Scientist: This site on a DUF4431 domain-containing protein from Enterobacterales mixes exposed backbone, charged side chains and hydrophobic patches. How does a nanobody satisfy the polar groups while covering the greasy ones?

The target sequence is: MLNMLMKFTLSIAILFYNFDAYAACLKEGDKVVLSGVMKEELFYGPPNWGEDRKHDEKLLYWILHLNSPLKCVVDANNEQKGWGSNVQLIINGEDYKTKRNLLNHHVTVDGNVMLAVTGYHMTPVLLKDTSFKPTKEK

The starting nanobody is: EVQLVESGGGLVQPGRSLTLSCAASGFNFGNSRYGWYRQAPGKQRELVAAIRLGITQYADSVKGRFTISRDNAKNSIYLQMNSLRPEDTALYYCARKGIRSDNSPSVWGQGTQVTVSS

Modelled complex:
Amino acid sequence: MLNMLMKFTLSIAILFYNFDAYAACLKEGDKVVLSGVMKEELFYGPPNWGEDRKHDEKLLYWILHLNSPLKCVVDANNEQKGWGSNVQLIINGEDYKTKRNLLNHHVTVDGNVMLAVTGYHMTPVLLKDTSFKPTKEK
Amino acid sequence: EVQLVESGGGLVQPGRSLTLSCAASGFNFGNSRYGWYRQAPGKQRELVAAIRLGITQYADSVKGRFTISRDNAKNSIYLQMNSLRPEDTALYYCARKGIRSDNSPSVWGQGTQVTVSS
């Protein structure tokens, strides 16, 4: 009957959706590919973290503004942590010099997930060991 | 968006303690910078205490008397105020403030009044 075929296709779609949800939770060390607009942003560090900008350390970091917020990130205890649409990139010295033309453009970045632990980590989730991929045709 | 609601203000005698609470809604990140600020009549608003990733800062006038803390599970920020003085009388605000140079938009609560008087 036609109803069995429609139920079969719906079940397949639900199964795929569930697999994607389970595979989408990120944790420390995971390899990921993220896309968004990359910007160099000025932050203020010690001793007063922006309350005394004249004397506070100036920190220039590259921030990937994601197209969509990260959906699922967990710590070592499998507890979900808060997210944002912004990911700080740990940029090596070579890329910091040679990839500046990518700033203020849409980029795709390959890297490993790092969770924030120090005051120098400006976003809840960071990427380290970063490399920039060519943008595929949309 | 983040919304901030303060509570716990009131009238207390000098030398007593109060705990202020700030409930943050629509948010569960541990990375945001939160602070308590106060404004007394005729004075500029000033930082009292700030916290981010366990790093705390205090105004000199409150060091040793006030403690800021955060409970990520409850999305709440607290200010424990001990040994209160009349000079601590002010409207106390909770704020989530940007740490970027461009003065990223801050989110402020409406404030809770603390009055220290005999």

Colleague: Numbering each chain sequentially, with no antibody scheme, the binder's CDR1 and CDR2 meet the target loop from Ala116 to Pro124. CDR3 pairs with the target strand from Glu41 to Tyr44, while binder Arg33, Tyr37 and Leu47 gather around target Glu51. All structures and effects on binding here are computed, not measured.

Scientist: Does the swap G54N, in CDR2, favour or disfavour binding?

Colleague: It is predicted to favour binding, and is kept. Glycine makes no lasting contact, whereas asparagine rests against target Thr118 and hydrogen-bonds to the Gly119 backbone. Binder Arg52, Leu53 and Ile55 also gain contacts, so the amide may help seat the whole loop.

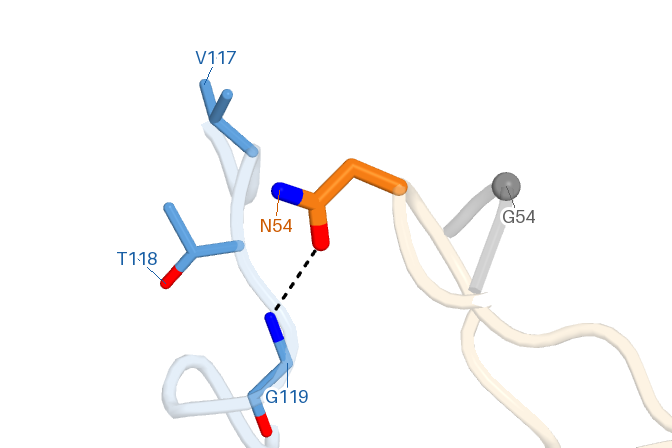
G54N beside target Val117, Thr118 and Gly119, with the old residue gray, the new one orange and the target blue. Here and below, any dashes link polar atoms that lie close in one sampled model; some don't hold up in repeat predictions, and the text doesn't count them.

Scientist: What happens to binding with R52K, in the same loop?

Colleague: Predicted binding decreases sharply, so arginine stays. Binder Arg52 hydrogen-bonds to the backbone of target Gly119 and His121 and touches Met122. Lysine keeps the charge, but this variant cannot be placed reliably, so its contacts offer no explanation.

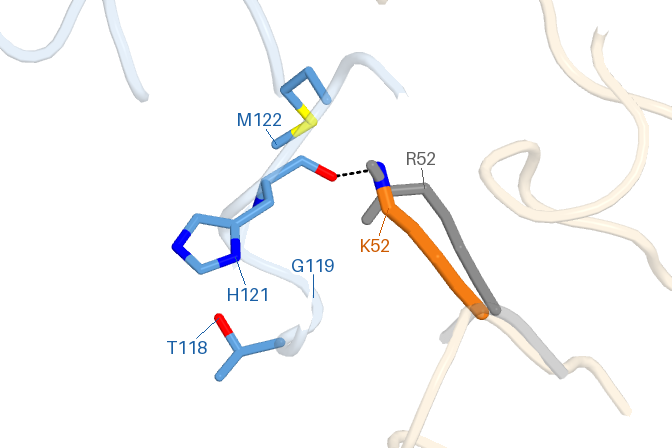
R52K near target Gly119, His121 and Met122.

Scientist: Is N31D, in CDR1, enhancing, neutral or detrimental?

Colleague: Detrimental to modelled affinity, and it is dropped. Binder Asn31 hydrogen-bonds to the backbone of target His121 and Thr123, while aspartate keeps only the contact with Pro124. Binder Asn54 loses its contacts too. A negative charge may be unwelcome beside backbone carbonyls.

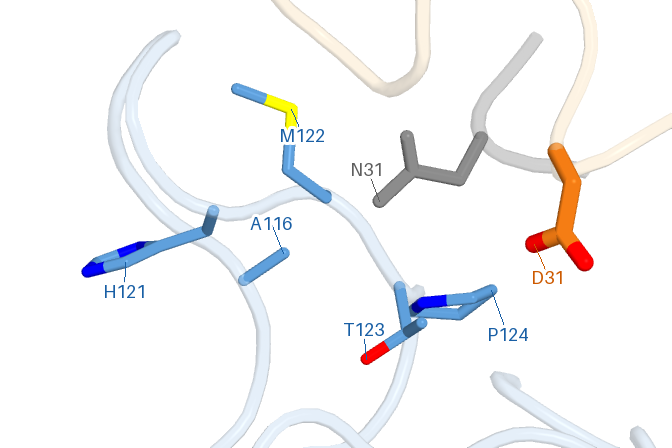
N31D near target His121, Thr123 and Pro124.

Scientist: Does a variant with R33S, L53D and I99L, one in each CDR, outperform the best design so far?

Colleague: No, it is predicted to underperform badly, with no dependable pose. The swaps remove the salt bridge to target Glu51, put a charge where leucine covers target Ala116, Val117, Thr118 and His121, and reshape the side chain against target Met122. Any of them could contribute, and none is kept.

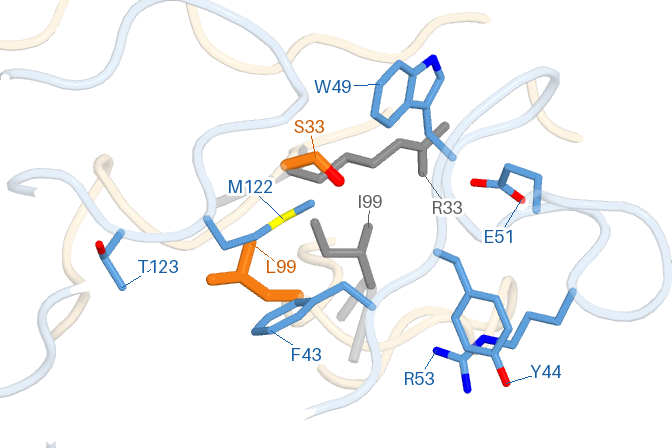
I99L and R33S near target Tyr44, Glu51 and Met122, with the variant laid onto the earlier design's pose.

Scientist: Imagine changing only N31V. How would affinity compare?

Colleague: Computed affinity is higher, and valine is carried forward. It gives up asparagine's hydrogen bonds but still lies against target Thr123 and Pro124. A compact nonpolar group may suit this spot because it avoids the cost of stripping water from an amide.

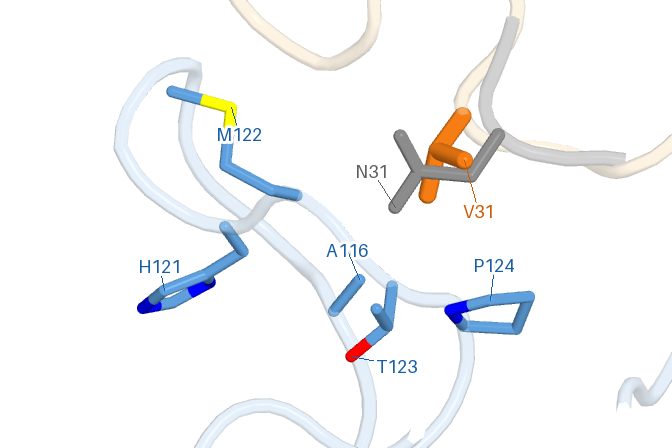
N31V near target His121, Thr123 and Pro124.

Scientist: Would you expect I99V, in CDR3, to loosen the binder's hold?

Colleague: No, the predicted hold is about the same, so isoleucine stays. Both residues pair with the backbone of target Tyr44 and touch Met122. Valine also meets target Phe43 and Trp49, without evident benefit.

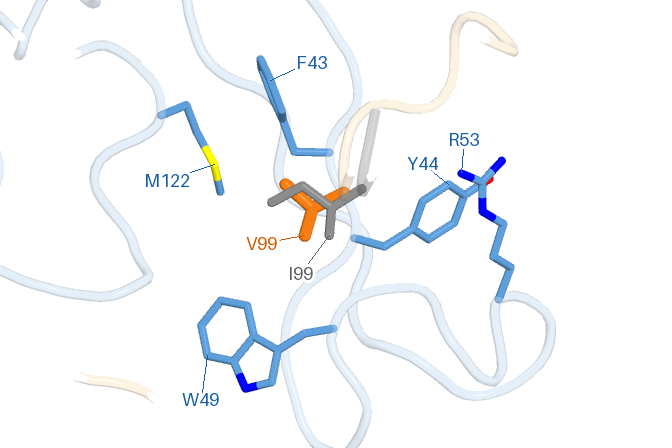
I99V near target Phe43, Tyr44, Trp49 and Met122.

Scientist: With Val31 in the binder, does R52K favour or disfavour binding?

Colleague: It does neither in this prediction, and arginine remains. Lysine reaches the same backbone partners, target Gly119 and His121, and also leans on Gly119. Only N31V separates this from the earlier lysine variant, so the effect appears to depend on context.

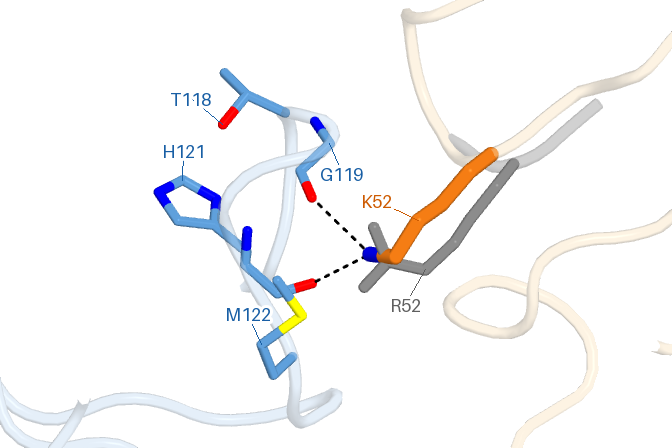
R52K beside target Thr118, Gly119 and His121.

Scientist: What happens to binding if K97L goes into CDR3?

Colleague: It is expected to fall steeply, so lysine stays. Binder Lys97 only grazes target Glu51, yet the leucine variant has no trustworthy pose. So faint a contact hardly explains the loss, though a positive charge can attract a carboxylate without close packing.

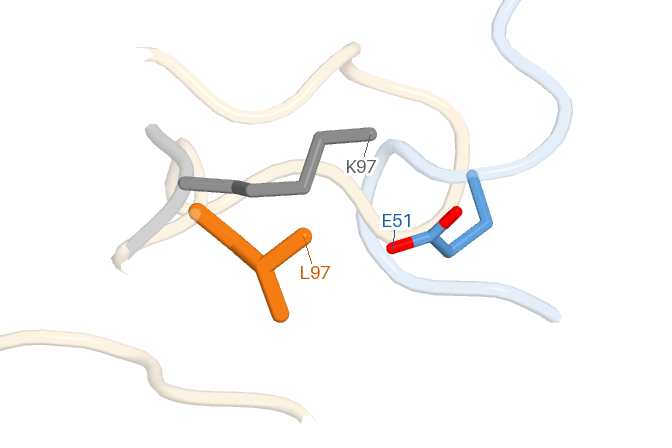
K97L near target Glu51, with the variant laid onto the earlier design's pose.

Scientist: How would you classify R52K and Q57T in CDR2, together with S101L in CDR3?

Colleague: Detrimental to predicted affinity, and the set is dropped. Lysine preserves the bonds to the target loop. Binder Gln57 bonds to the target Asn48 backbone and touches Trp49, whereas the shorter threonine merely brushes target Pro47. Leucine keeps serine's contacts with target Leu42 and Tyr44, but binder Arg100 loses its bond to target Arg53. The blame cannot be divided from this variant.

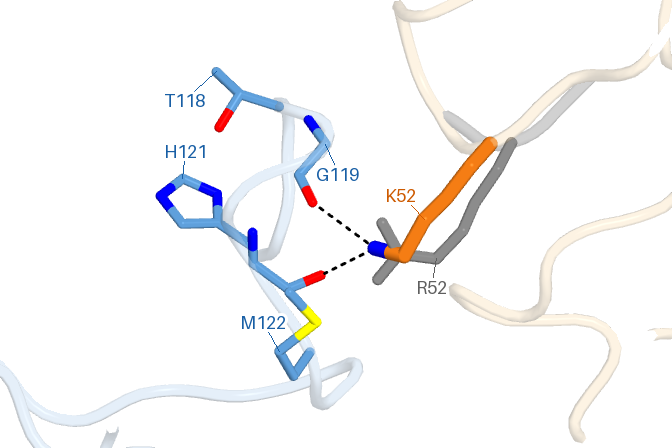
R52K near target Gly119, His121 and Met122.

Scientist: Does the combination of R33L, L53H and G98W outperform the best design so far?

Colleague: No, it falls far behind in the predictions and is discarded. Leucine cannot form the salt bridge to target Glu51, and histidine brings a polar ring to the patch around target Ala116. Tryptophan adds bulk where the glycine backbone bonds to target Arg53. Without a reliable pose, these remain possible causes.

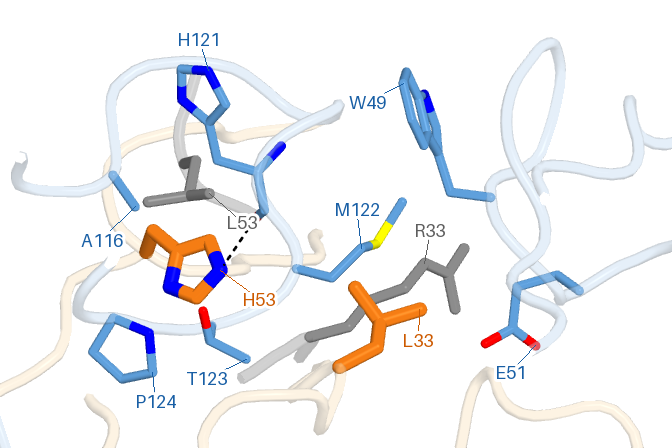
L53H and R33L near target Trp49, Glu51, Ala116 and His121.

Scientist: Suppose the only difference is N103E, in CDR3. How does affinity compare?

Colleague: Modelled affinity is roughly unchanged, and asparagine stays. It scarcely reaches target Arg53, and glutamate finds no steady partner, so the added charge brings no salt bridge.

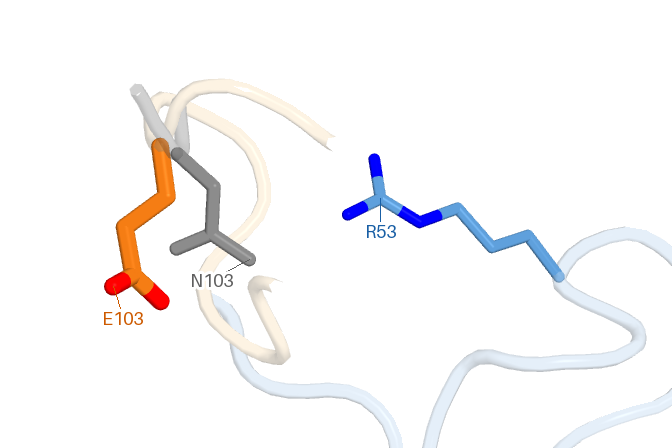
N103E near target Arg53.

Scientist: Would R52K, G98P and I99V together loosen the hold?

Colleague: No, they are predicted to tighten it, and all three are kept. Lysine retains the bonds to target Gly119 and His121. Valine keeps the pairing with target Tyr44 and gains contact with Trp49, as does binder Arg33. Proline gives up glycine's bond to target Arg53, but may stiffen CDR3 in a useful shape. The other two swaps are each neutral on this background, which points to proline or to cooperation among them, but G98P never appears alone.

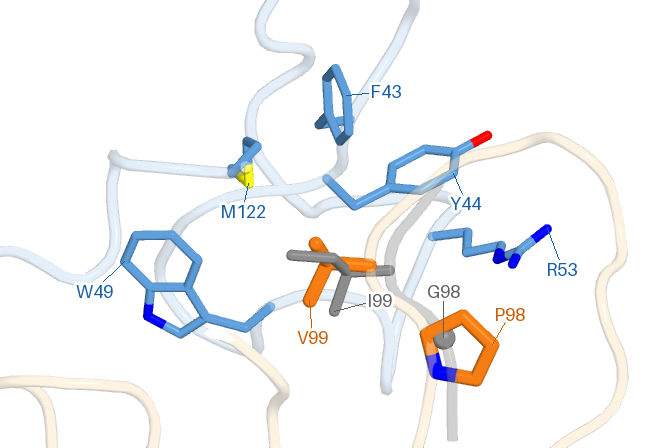
I99V and G98P near target Tyr44, Trp49, Arg53 and Met122.

Scientist: Do N28I and G30L in CDR1, with K97L, favour or disfavour binding?

Colleague: They strongly disfavour predicted binding and are dropped. Isoleucine loses asparagine's contact with target Pro124, and binder Leu30 only skims target Gln80 and Ala116. In the best design so far, binder Lys97 forms a salt bridge with target Glu51, which leucine cannot supply. These effects are not separable here.

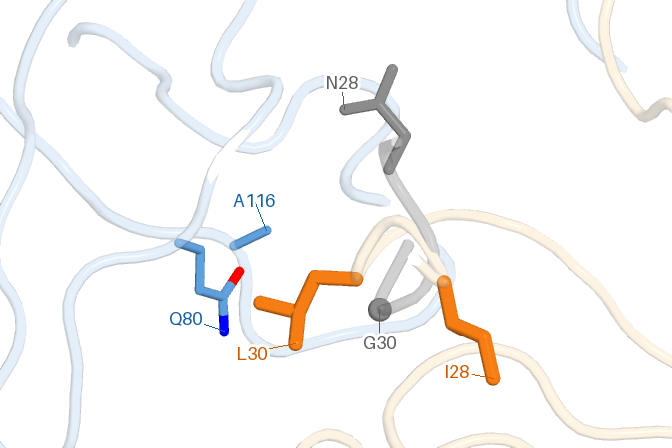
N28I and G30L near target Gln80 and Ala116, with the old binder laid onto the new pose.

Scientist: What does K97L alone do to binding now?

Colleague: Computed binding decreases greatly, so lysine stays. The salt bridge to target Glu51 disappears, and binder Tyr37 no longer presses against that glutamate. Every variant carrying this swap fares badly, suggesting that positive charge matters here even when the contact is loose.

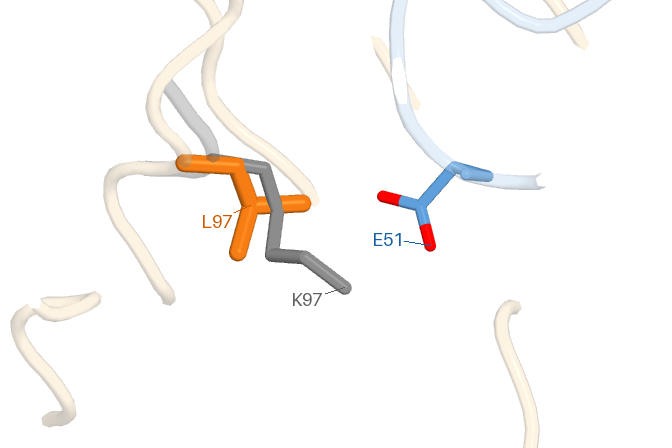
K97L beside target Glu51.

Scientist: Is S101L by itself enhancing, neutral or detrimental?

Colleague: Detrimental in the model, so serine stays. Leucine preserves the main-chain pairing with target Leu42 and the packing against Leu42 and Tyr44. It lacks the hydroxyl that also bonds to the Leu42 backbone, and binder Arg100 again loses its bond to target Arg53. A small polar residue probably fits this strand edge better.

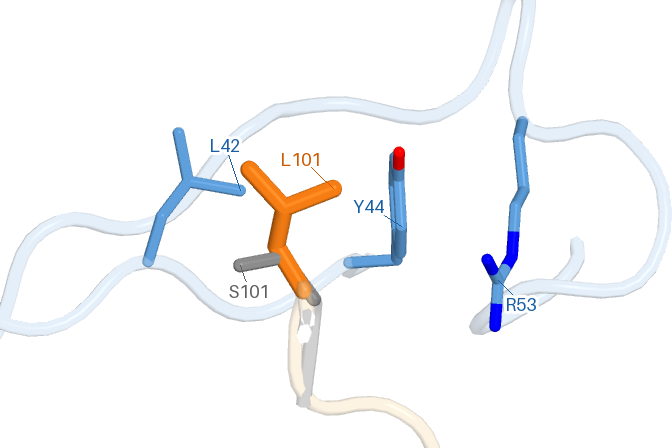
S101L near target Leu42, Tyr44 and Arg53.

Scientist: Does the K52H variant outperform the best design so far?

Colleague: No, it is predicted to underperform by a wide margin, and lysine remains. Histidine lies against target Trp49 and Gly119 but loses the bonds to the Gly119 and His121 backbone. Shorter and mostly uncharged, it probably cannot serve those carbonyls as lysine or arginine can.

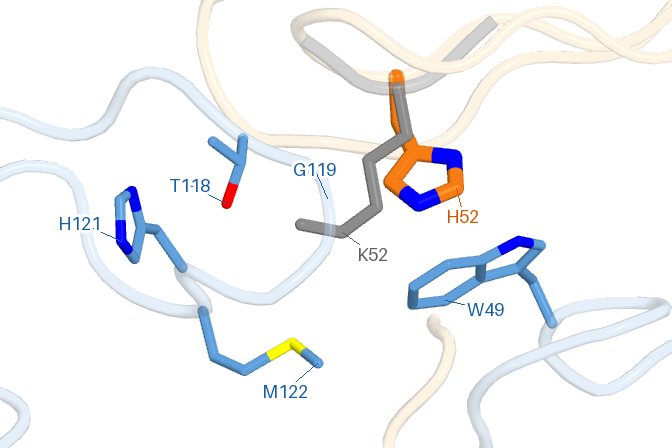
K52H near target Trp49, Gly119 and His121.

Scientist: Picture a version with R33A, S101L and N103E. How would its affinity compare?

Colleague: Expected affinity is lower, and it is set aside. Alanine still touches target Trp49 but forfeits the salt bridge to Glu51. Leucine loses serine's bonds to target Leu42 while its backbone gains one to target Arg53, and glutamate makes no lasting contact. S101L is unfavourable alone, so the cost of R33A is uncertain.

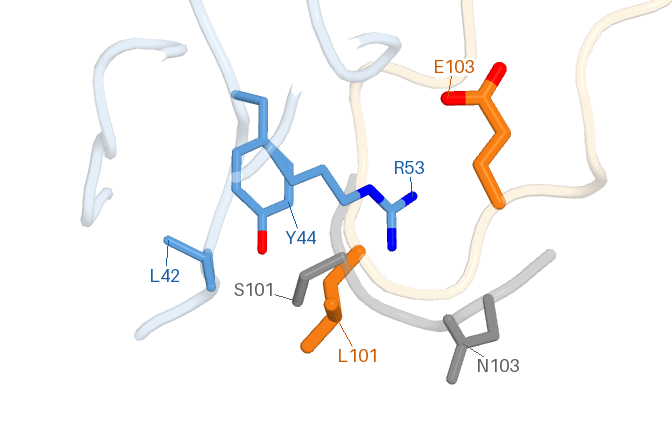
S101L and N103E near target Leu42, Tyr44 and Arg53.

Scientist: Would you expect V31M to loosen the hold?

Colleague: Yes, the predicted hold loosens markedly, so valine stays. Methionine adds target Ala116 and Met122 to valine's contacts, but binder Phe27 comes off target Trp83, and binder Asn28 off target Pro124. The longer side chain may displace the neighbouring part of CDR1.

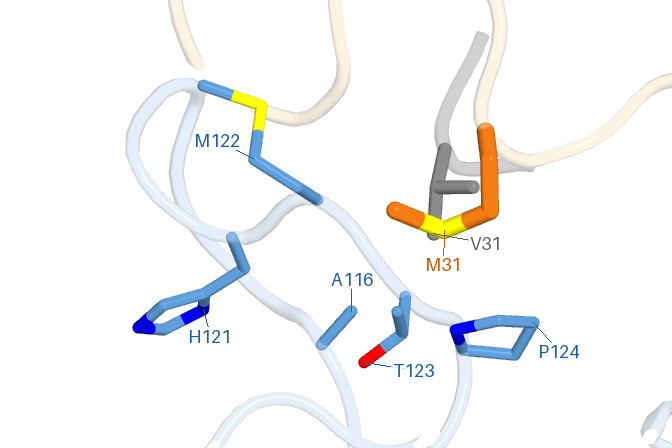
V31M near target Ala116, Met122, Thr123 and Pro124.

Scientist: Which design is best overall?

Colleague: The one carrying N31V, R52K, G54N, G98P and I99V. It is predicted to bind far better than the start, with a confidently modelled interface.

Its sequence is: EVQLVESGGGLVQPGRSLTLSCAASGFNFGVSRYGWYRQAPGKQRELVAAIKLNITQYADSVKGRFTISRDNAKNSIYLQMNSLRPEDTALYYCARKPVRSDNSPSVWGQGTQVTVSS

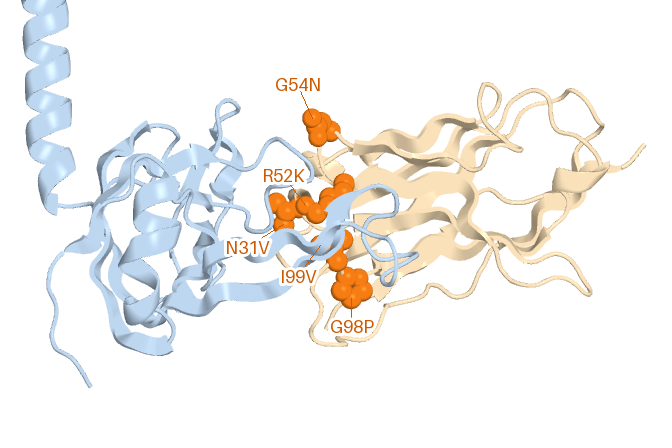
The whole final complex, with the target pale blue, the binder pale orange and the side chains that differ from the start as orange spheres.

Scientist: So what does this target want from a binder?

Colleague: Along the target loop from Ala116 to Pro124, the predictions favour a compact hydrophobic residue at binder position 31 and an amide at 54 that reaches the backbone. Position 52 suits a long, positive hydrogen-bond donor, though lysine's success depends on context.

Around target Glu51 they favour positive charge, most clearly binder Lys97. Binder Arg33 adds another salt bridge there, and binder Leu53 covers target Val117 and Thr118, but neither is changed alone. Along the target strand, they favour backbone pairing through valine or isoleucine at binder position 99 and a small polar serine at 101, with Pro98 favoured alongside Lys52 and Val99.

In the binder, they argue against aspartate or methionine at 31, histidine at 52, and leucine at 97 or 101. Extra hydrophobic contact appears to be a poor trade when it costs a charge pair, a bond to the target backbone or a neighbour's fit.